Student: The target ends in a glutamate, acidic in both its side chain and its terminus. Is that residue part of the site?

Tutor: Yes, along with a nearby helix, a turn and parts of two strands of this bacterial YcfA-like protein. Every structure and outcome here is a prediction, and none rests on measurement.

Student: The target sequence is: MDKRLLRLDSRKVIKILEKEGFKLSRKKGSHFQYVGYVKGQKMRVTVIVNQKRFAPKTLKSMIEQSGLSEREWLELMDE

And the starting nanobody, numbered sequentially along its chain, is: DVQLQASGGGSVQAGGSLRLSCVASQNISDLNLIGWYRQVPGSQRERVALIFKGKPKYAGSVEGRFTISRDNAKNSIYLQMNNLKPEDSAVYYCRATYWGAYWGQGTQVTVSS

Computed backbone of the complex, before any changes:
Amino acid sequence: MDKRLLRLDSRKVIKILEKEGFKLSRKKGSHFQYVGYVKGQKMRVTVIVNQKRFAPKTLKSMIEQSGLSEREWLELMDE
Amino acid sequence: DVQLQASGGGSVQAGGSLRLSCVASQNISDLNLIGWYRQVPGSQRERVALIFKGKPKYAGSVEGRFTISRDNAKNSIYLQMNNLKPEDSAVYYCRATYWGAYWGQGTQVTVSS
Repeated sequence: MDKRLLRLDSRKVIKILEKEGFKLSRKKGSHFQYVGYVKGQKMRVTVIVNQKRFAPKTLKSMIEQSGLSEREWLELMDE
Repeated sequence: DVQLQASGGGSVQAGGSLRLSCVASQNISDLNLIGWYRQVPGSQRERVALIFKGKPKYAGSVEGRFTISRDNAKNSIYLQMNNLKPEDSAVYYCRATYWGAYWGQGTQVTVSS
């Protein structure tokens, strides 16, 4: 996993999802579910808010849930 | 489900100007990110200009020469390209995001020296 992704906090993750057009669909406590469509498929990403950092496994899981590649996440960071 | 129609490409001599237009089928005030990208055959598509949360950003190679803008009343996104260079020759695509990403068809820009 690219080191730049390991530095993401919750605000930056949410901004990446918002840039791709994902929208907040549900809140359950600190768990916010964002919904969007990637390649015609509905994707649901759960973000634990107020996190300064994520474990690498958690970040990888969010990227997988989004249906986007690591490269696409890096591009959205720089936008 | 957002439809984007790009136009305004063409051939121009170096130093000239073109304005690209992109009309959206949906109210552009609802879109999260709007932008222009370009691609030369054999290369990856590159970001040229975008607007996110009302703030424009530009690729360094076009800054000061290109201006992205929007007209909510005409449901349109524009790219004003001034002082064009042969290196700006590419197919230009508009992009918008709304529950995911949508792309317009390309419009060819050709700048001859």

Each step is compared with the parent, the best design so far. What happens when the binder's CDR3 takes Thr97 to Val, Tyr98 to Phe and Gly100 to Leu together?

Tutor: That design is expected to be a much weaker binder. In the parent, Thr97 hydrogen-bonds to the backbone of target Lys19, Tyr98 rests against target Lys23, and Gly100 pairs backbones with target Glu20. The variant has no reliable placement, and no single swap can be blamed.

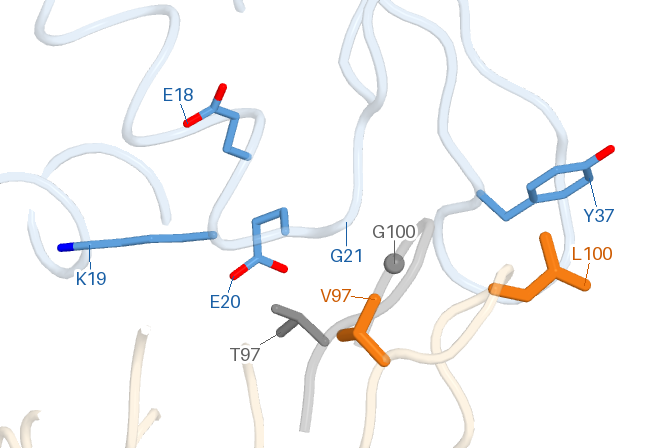
Thr97 to Val and Gly100 to Leu near target Lys19, Glu20 and Tyr37, with old side chains gray, new ones orange and target residues blue. Each close-up shows one of several predicted models, with close polar atoms joined by dashes; the text goes by what most predictions agree on, which may be fewer bonds.

Student: And Thr97 to Asn alone?

Tutor: Again we expect a much weaker binder, with no dependable pose. Threonine both makes that hydrogen bond and nestles against target Lys19 and Glu20. Asparagine is polar too, but its longer shape may not do both jobs.

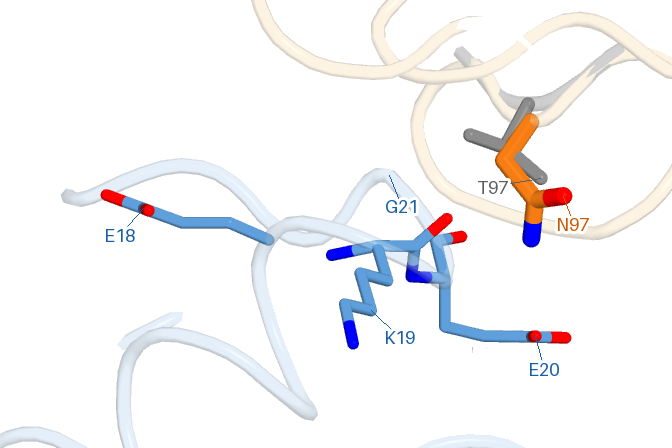
Thr97 to Asn, overlaid on the parent's pose, beside target Lys19 and Glu20.

Student: What about Trp99 to Leu, also in CDR3?

Tutor: It is expected to be a weaker binder, and its position is uncertain. Trp99 lies against target Lys23 and Val35 while its backbone pairs with target Gly21 and Tyr37. The broad ring probably supports that pairing better than leucine can.

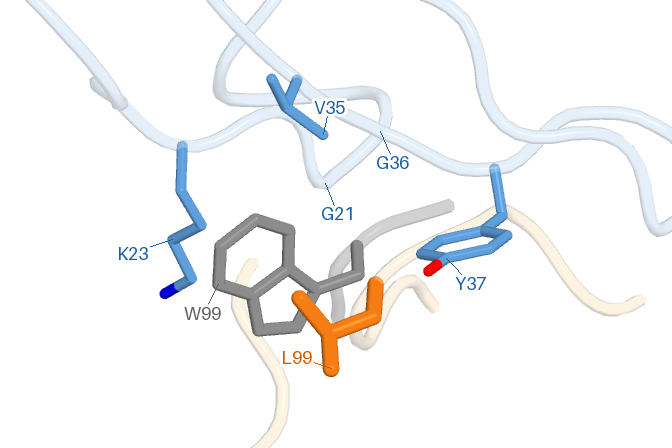
Trp99 to Leu among target Gly21, Lys23, Val35 and Tyr37.

Student: Further along that loop, Ala101 to His?

Tutor: A much weaker binder is predicted. Alanine only grazes target Glu20 and Tyr37, so those contacts hardly explain why the variant finds no settled pose.

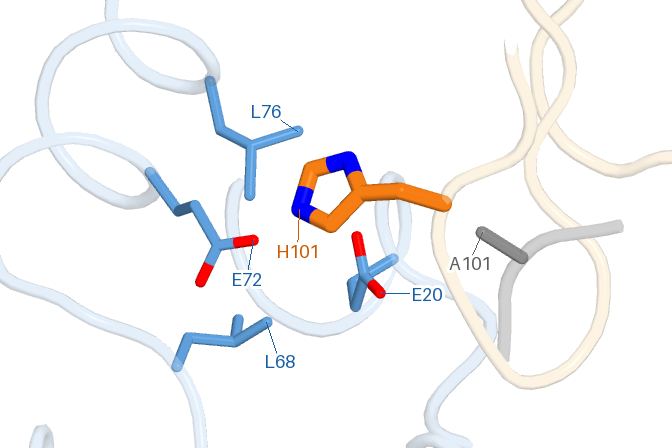
Ala101 to His near target Glu20, Glu72 and Leu76.

Student: Suppose Leu50 to Phe in CDR2 comes with Thr97 to Tyr and Tyr98 to Phe.

Tutor: The combination is expected to be a far weaker binder, without a trustworthy pose. Leu50 sits against target Glu79, and Thr97 against target Lys19 and Glu20. Rings might crowd either spot, but the three effects cannot be separated.

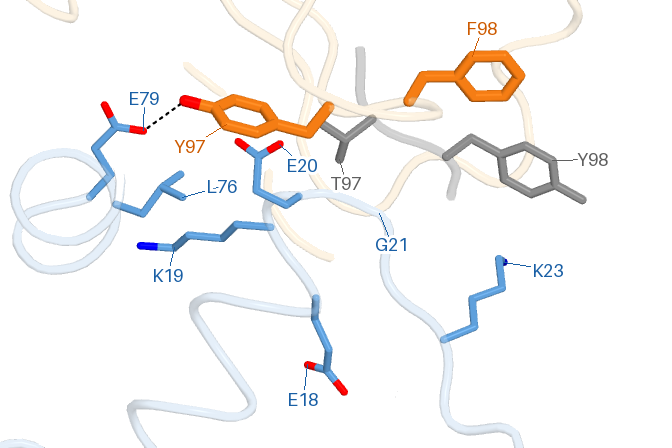
Thr97 to Tyr and Tyr98 to Phe near target Lys19, Glu20 and Lys23.

Student: How does Phe52 to Lys fare, in CDR2?

Tutor: Expect a much weaker binder, with no clear placement. Phe52 covers target Lys15, Glu18 and Lys19, whose side chains offer hydrocarbon stems to a ring. Lysine gives up that flat face and may be repelled by the two target lysines.

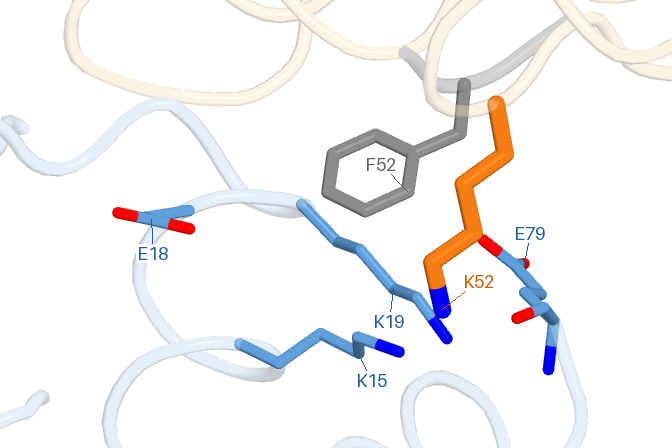
Phe52 to Lys, overlaid on the parent's pose, facing target Lys15, Glu18 and Lys19.

Student: What does Leu50 to Val do?

Tutor: It is expected to be a stronger binder and becomes the parent. Valine still touches target Glu79, and now binder Leu33 does too. Binder Asn32 and Lys57 gain hydrogen bonds to the backbones of target Glu18 and Asp78, respectively. The shorter side chain may let the surfaces settle closer.

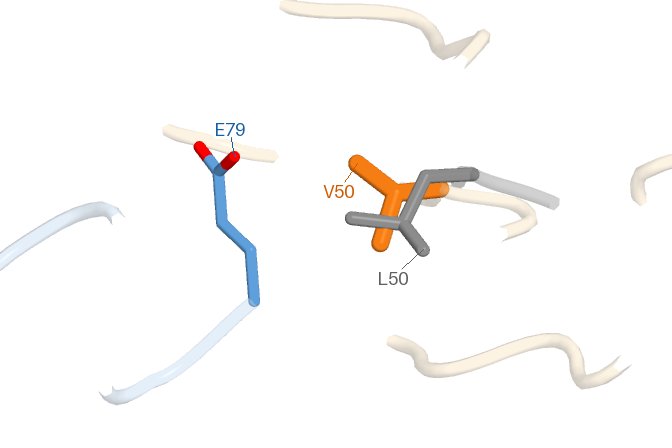
Leu50 to Val beside target Glu79.

Student: Back in CDR3, Tyr98 to Met?

Tutor: The prediction is a much weaker binder that cannot be placed reliably. Tyrosine's ring leans on target Lys23, and flexible methionine may be a poor substitute for that rigid surface.

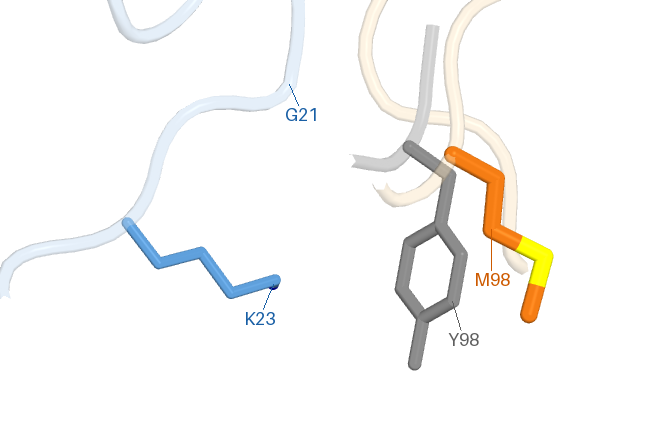
Tyr98 to Met near target Gly21 and Lys23.

Student: And Ala101 to Lys?

Tutor: On this parent, it is expected to be a far weaker binder. Alanine just brushes target Glu20. A positive charge looks reasonable beside that acid, yet no convincing pose emerges, and the contacts do not say why.

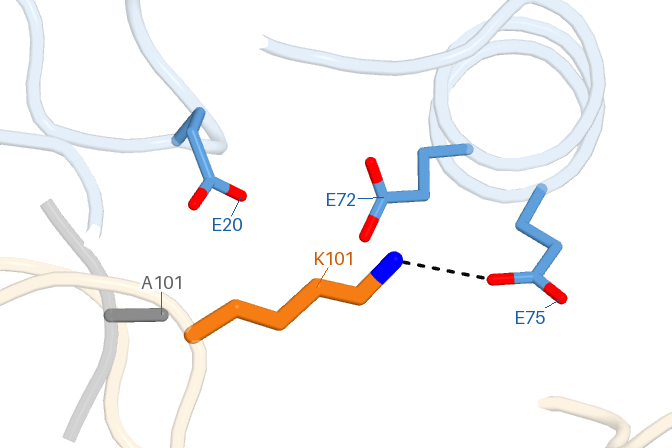
Ala101 to Lys near target Glu20, Glu72 and Glu75.

Student: What about Thr97 to Asp?

Tutor: That too should be a much weaker binder, by prediction, and its pose is unresolved. Aspartate normally cannot donate a hydrogen bond to the backbone of target Lys19, and it brings negative charge near target Glu20. Since neutral asparagine also loses, shape probably matters as well.

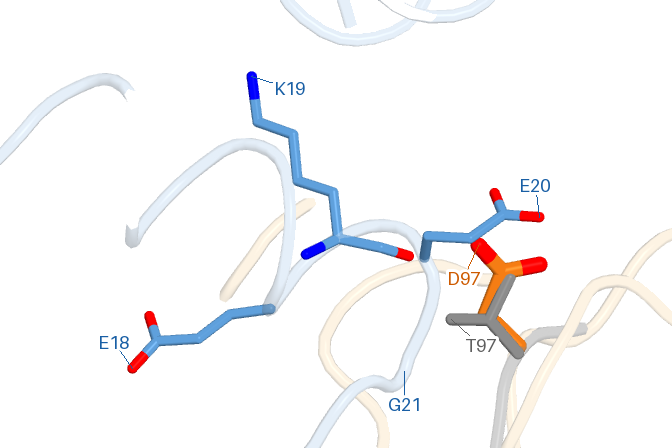
Thr97 to Asp, overlaid on the parent's pose, beside target Lys19 and Glu20.

Student: How about Gly100 to Ser?

Tutor: This one is expected to be a stronger binder, so it is carried forward. Glycine's backbone pairing with target Glu20 gives way to serine touching target Tyr37 and hydrogen-bonding to its backbone. Binder Asn32 also gains a bond to the backbone of target Phe22. A small polar side chain seems to suit this strand edge.

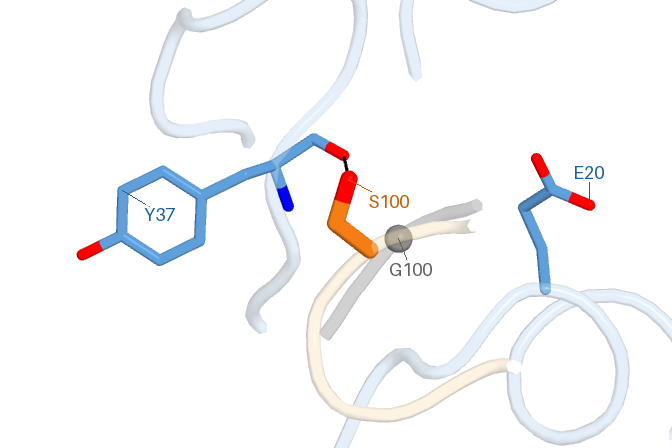
Gly100 to Ser near target Glu20 and Tyr37.

Student: And Arg95 to Lys, at the base of CDR3?

Tutor: It is expected to be about as strong a binder, and the parent stays. Both residues form salt bridges with target Glu20 and Glu79, suggesting that the charge matters more than the group carrying it.

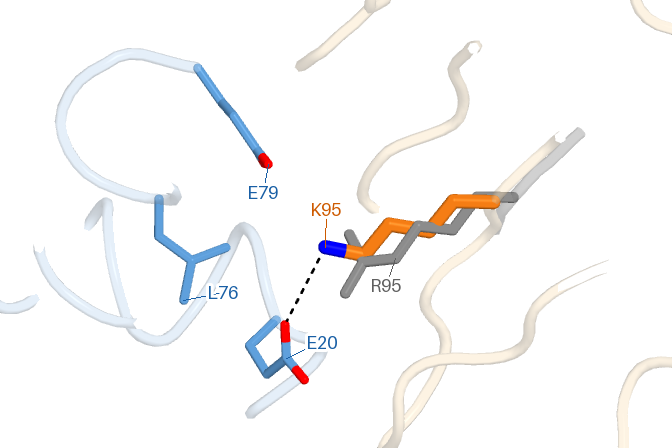
Arg95 to Lys near target Glu20, Leu76 and Glu79.

Student: In CDR1, what follows from Leu31 to Phe?

Tutor: A stronger binder is expected, and the swap is kept. Neither residue touches the target consistently, so contacts do not explain the gain. The ring might steady the loop.

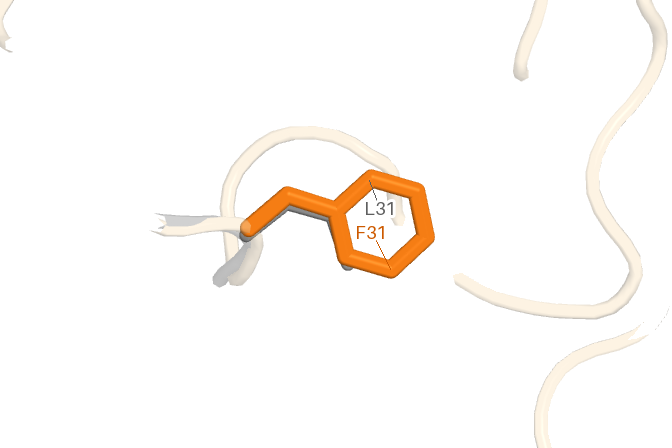
Leu31 to Phe, with no target residue near enough to draw.

Student: What of Trp99 to Thr?

Tutor: We expect a much weaker binder, with no firm pose. In this parent, tryptophan lies against target Lys23, Val35 and Tyr37. Threonine, like leucine, probably covers too little of that patch.

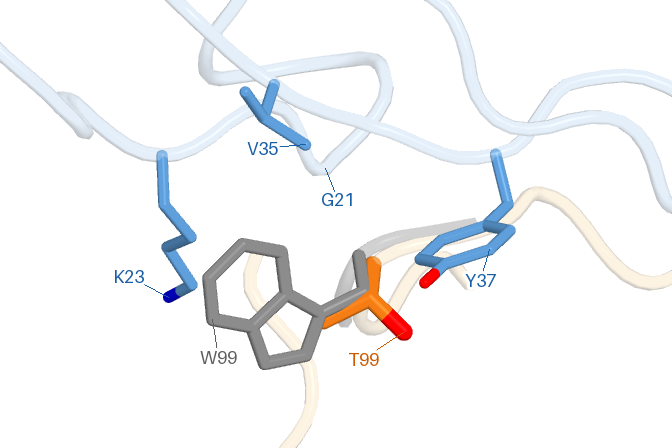
Trp99 to Thr among target Gly21, Lys23, Val35 and Tyr37.

Student: And Ile28 to Val, in CDR1?

Tutor: The result is expected to be neither a stronger nor a weaker binder, so Ile28 remains. Neither side chain has lasting contact with the target.

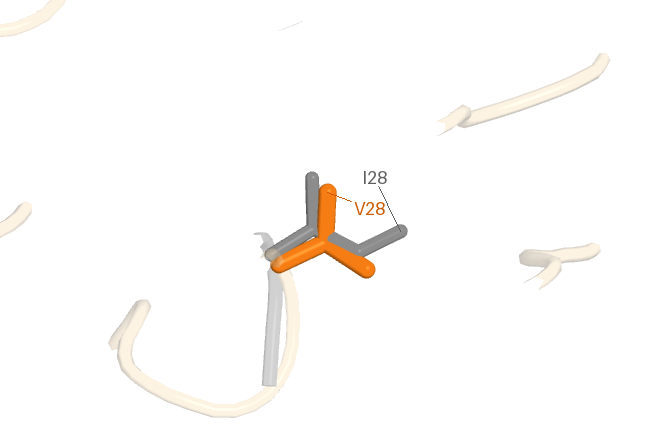
Ile28 to Val, with no target residue within drawing range.

Student: What if Ile34 to Leu in CDR1 is combined with Arg95 to Lys and Ala101 to Lys?

Tutor: Together they are expected to give a stronger binder, the new parent. Position 34 has no steady target contact either way. Lys95 keeps the salt bridge to target Glu79, while Lys101 takes over the one to target Glu20. Binder Asp30 and Asn32 gain hydrogen bonds to target Lys23 and Gly21, respectively, though binder Tyr37, Arg47 and Val50 stop packing against target Glu79.

Giving each acid its own lysine may help, but no swap can claim the credit. Lys101 alone loses on an earlier parent, so its effect apparently depends on its surroundings.

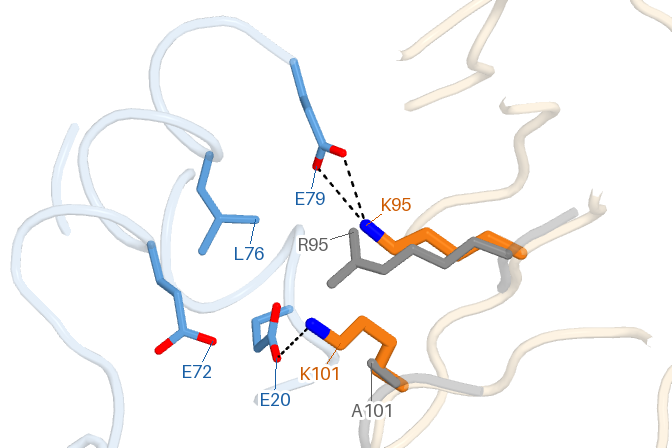
Arg95 to Lys and Ala101 to Lys near target Glu20, Glu72 and Glu79.

Student: And Phe52 to Trp?

Tutor: It is expected to be a weaker binder, so Phe52 stays. Tryptophan still covers target Lys15, Glu18 and Lys19, but binder Leu33 loses touch with target Lys19, and binder Arg47 and Lys57 lose their hydrogen bonds to the backbone of target Asp78. The larger ring may push the surfaces apart.

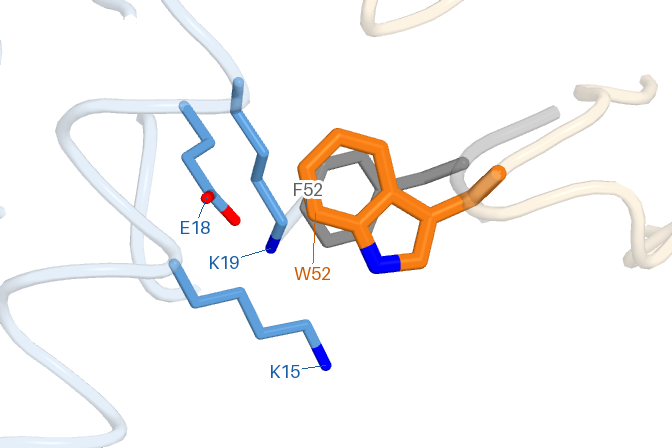
Phe52 to Trp against target Lys15, Glu18 and Lys19.

Student: Which design comes out best overall?

Tutor: The one carrying Leu31 to Phe, Ile34 to Leu, Leu50 to Val, Arg95 to Lys, Gly100 to Ser and Ala101 to Lys. It is expected to be a much stronger binder than the start, with a confidently modelled interface.

Its sequence is: DVQLQASGGGSVQAGGSLRLSCVASQNISDFNLLGWYRQVPGSQRERVAVIFKGKPKYAGSVEGRFTISRDNAKNSIYLQMNNLKPEDSAVYYCKATYWSKYWGQGTQVTVSS

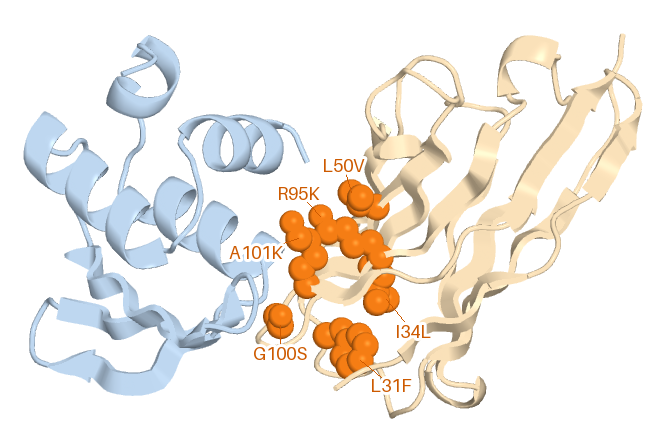
The final complex, with the target pale blue, the binder pale orange and side chains that differ from the start as orange spheres.

Student: So what does this target want from a binder?

Tutor: The predictions favor a close fit around target Glu18 through Lys23, where binder Asn32 and Thr97 hydrogen-bond to the backbone. They favor aromatic cover from the binder: Phe52 on the helix, Tyr98 on target Lys23, and Trp99 on target Lys23 and Val35. Small side chains suit binder positions 50 and 100, valine and serine respectively. Positive charges meet the target's acids, with binder Lys53 at Glu18, Lys95 at Glu79 and Lys101 at Glu20.

They disfavor replacing Thr97, even with asparagine or aspartate, giving up the rings at 98 or 99, and putting lysine or tryptophan at 52. Histidine or lysine at 101 is disfavored as a lone swap, and lysine there is supported only alongside the other changes.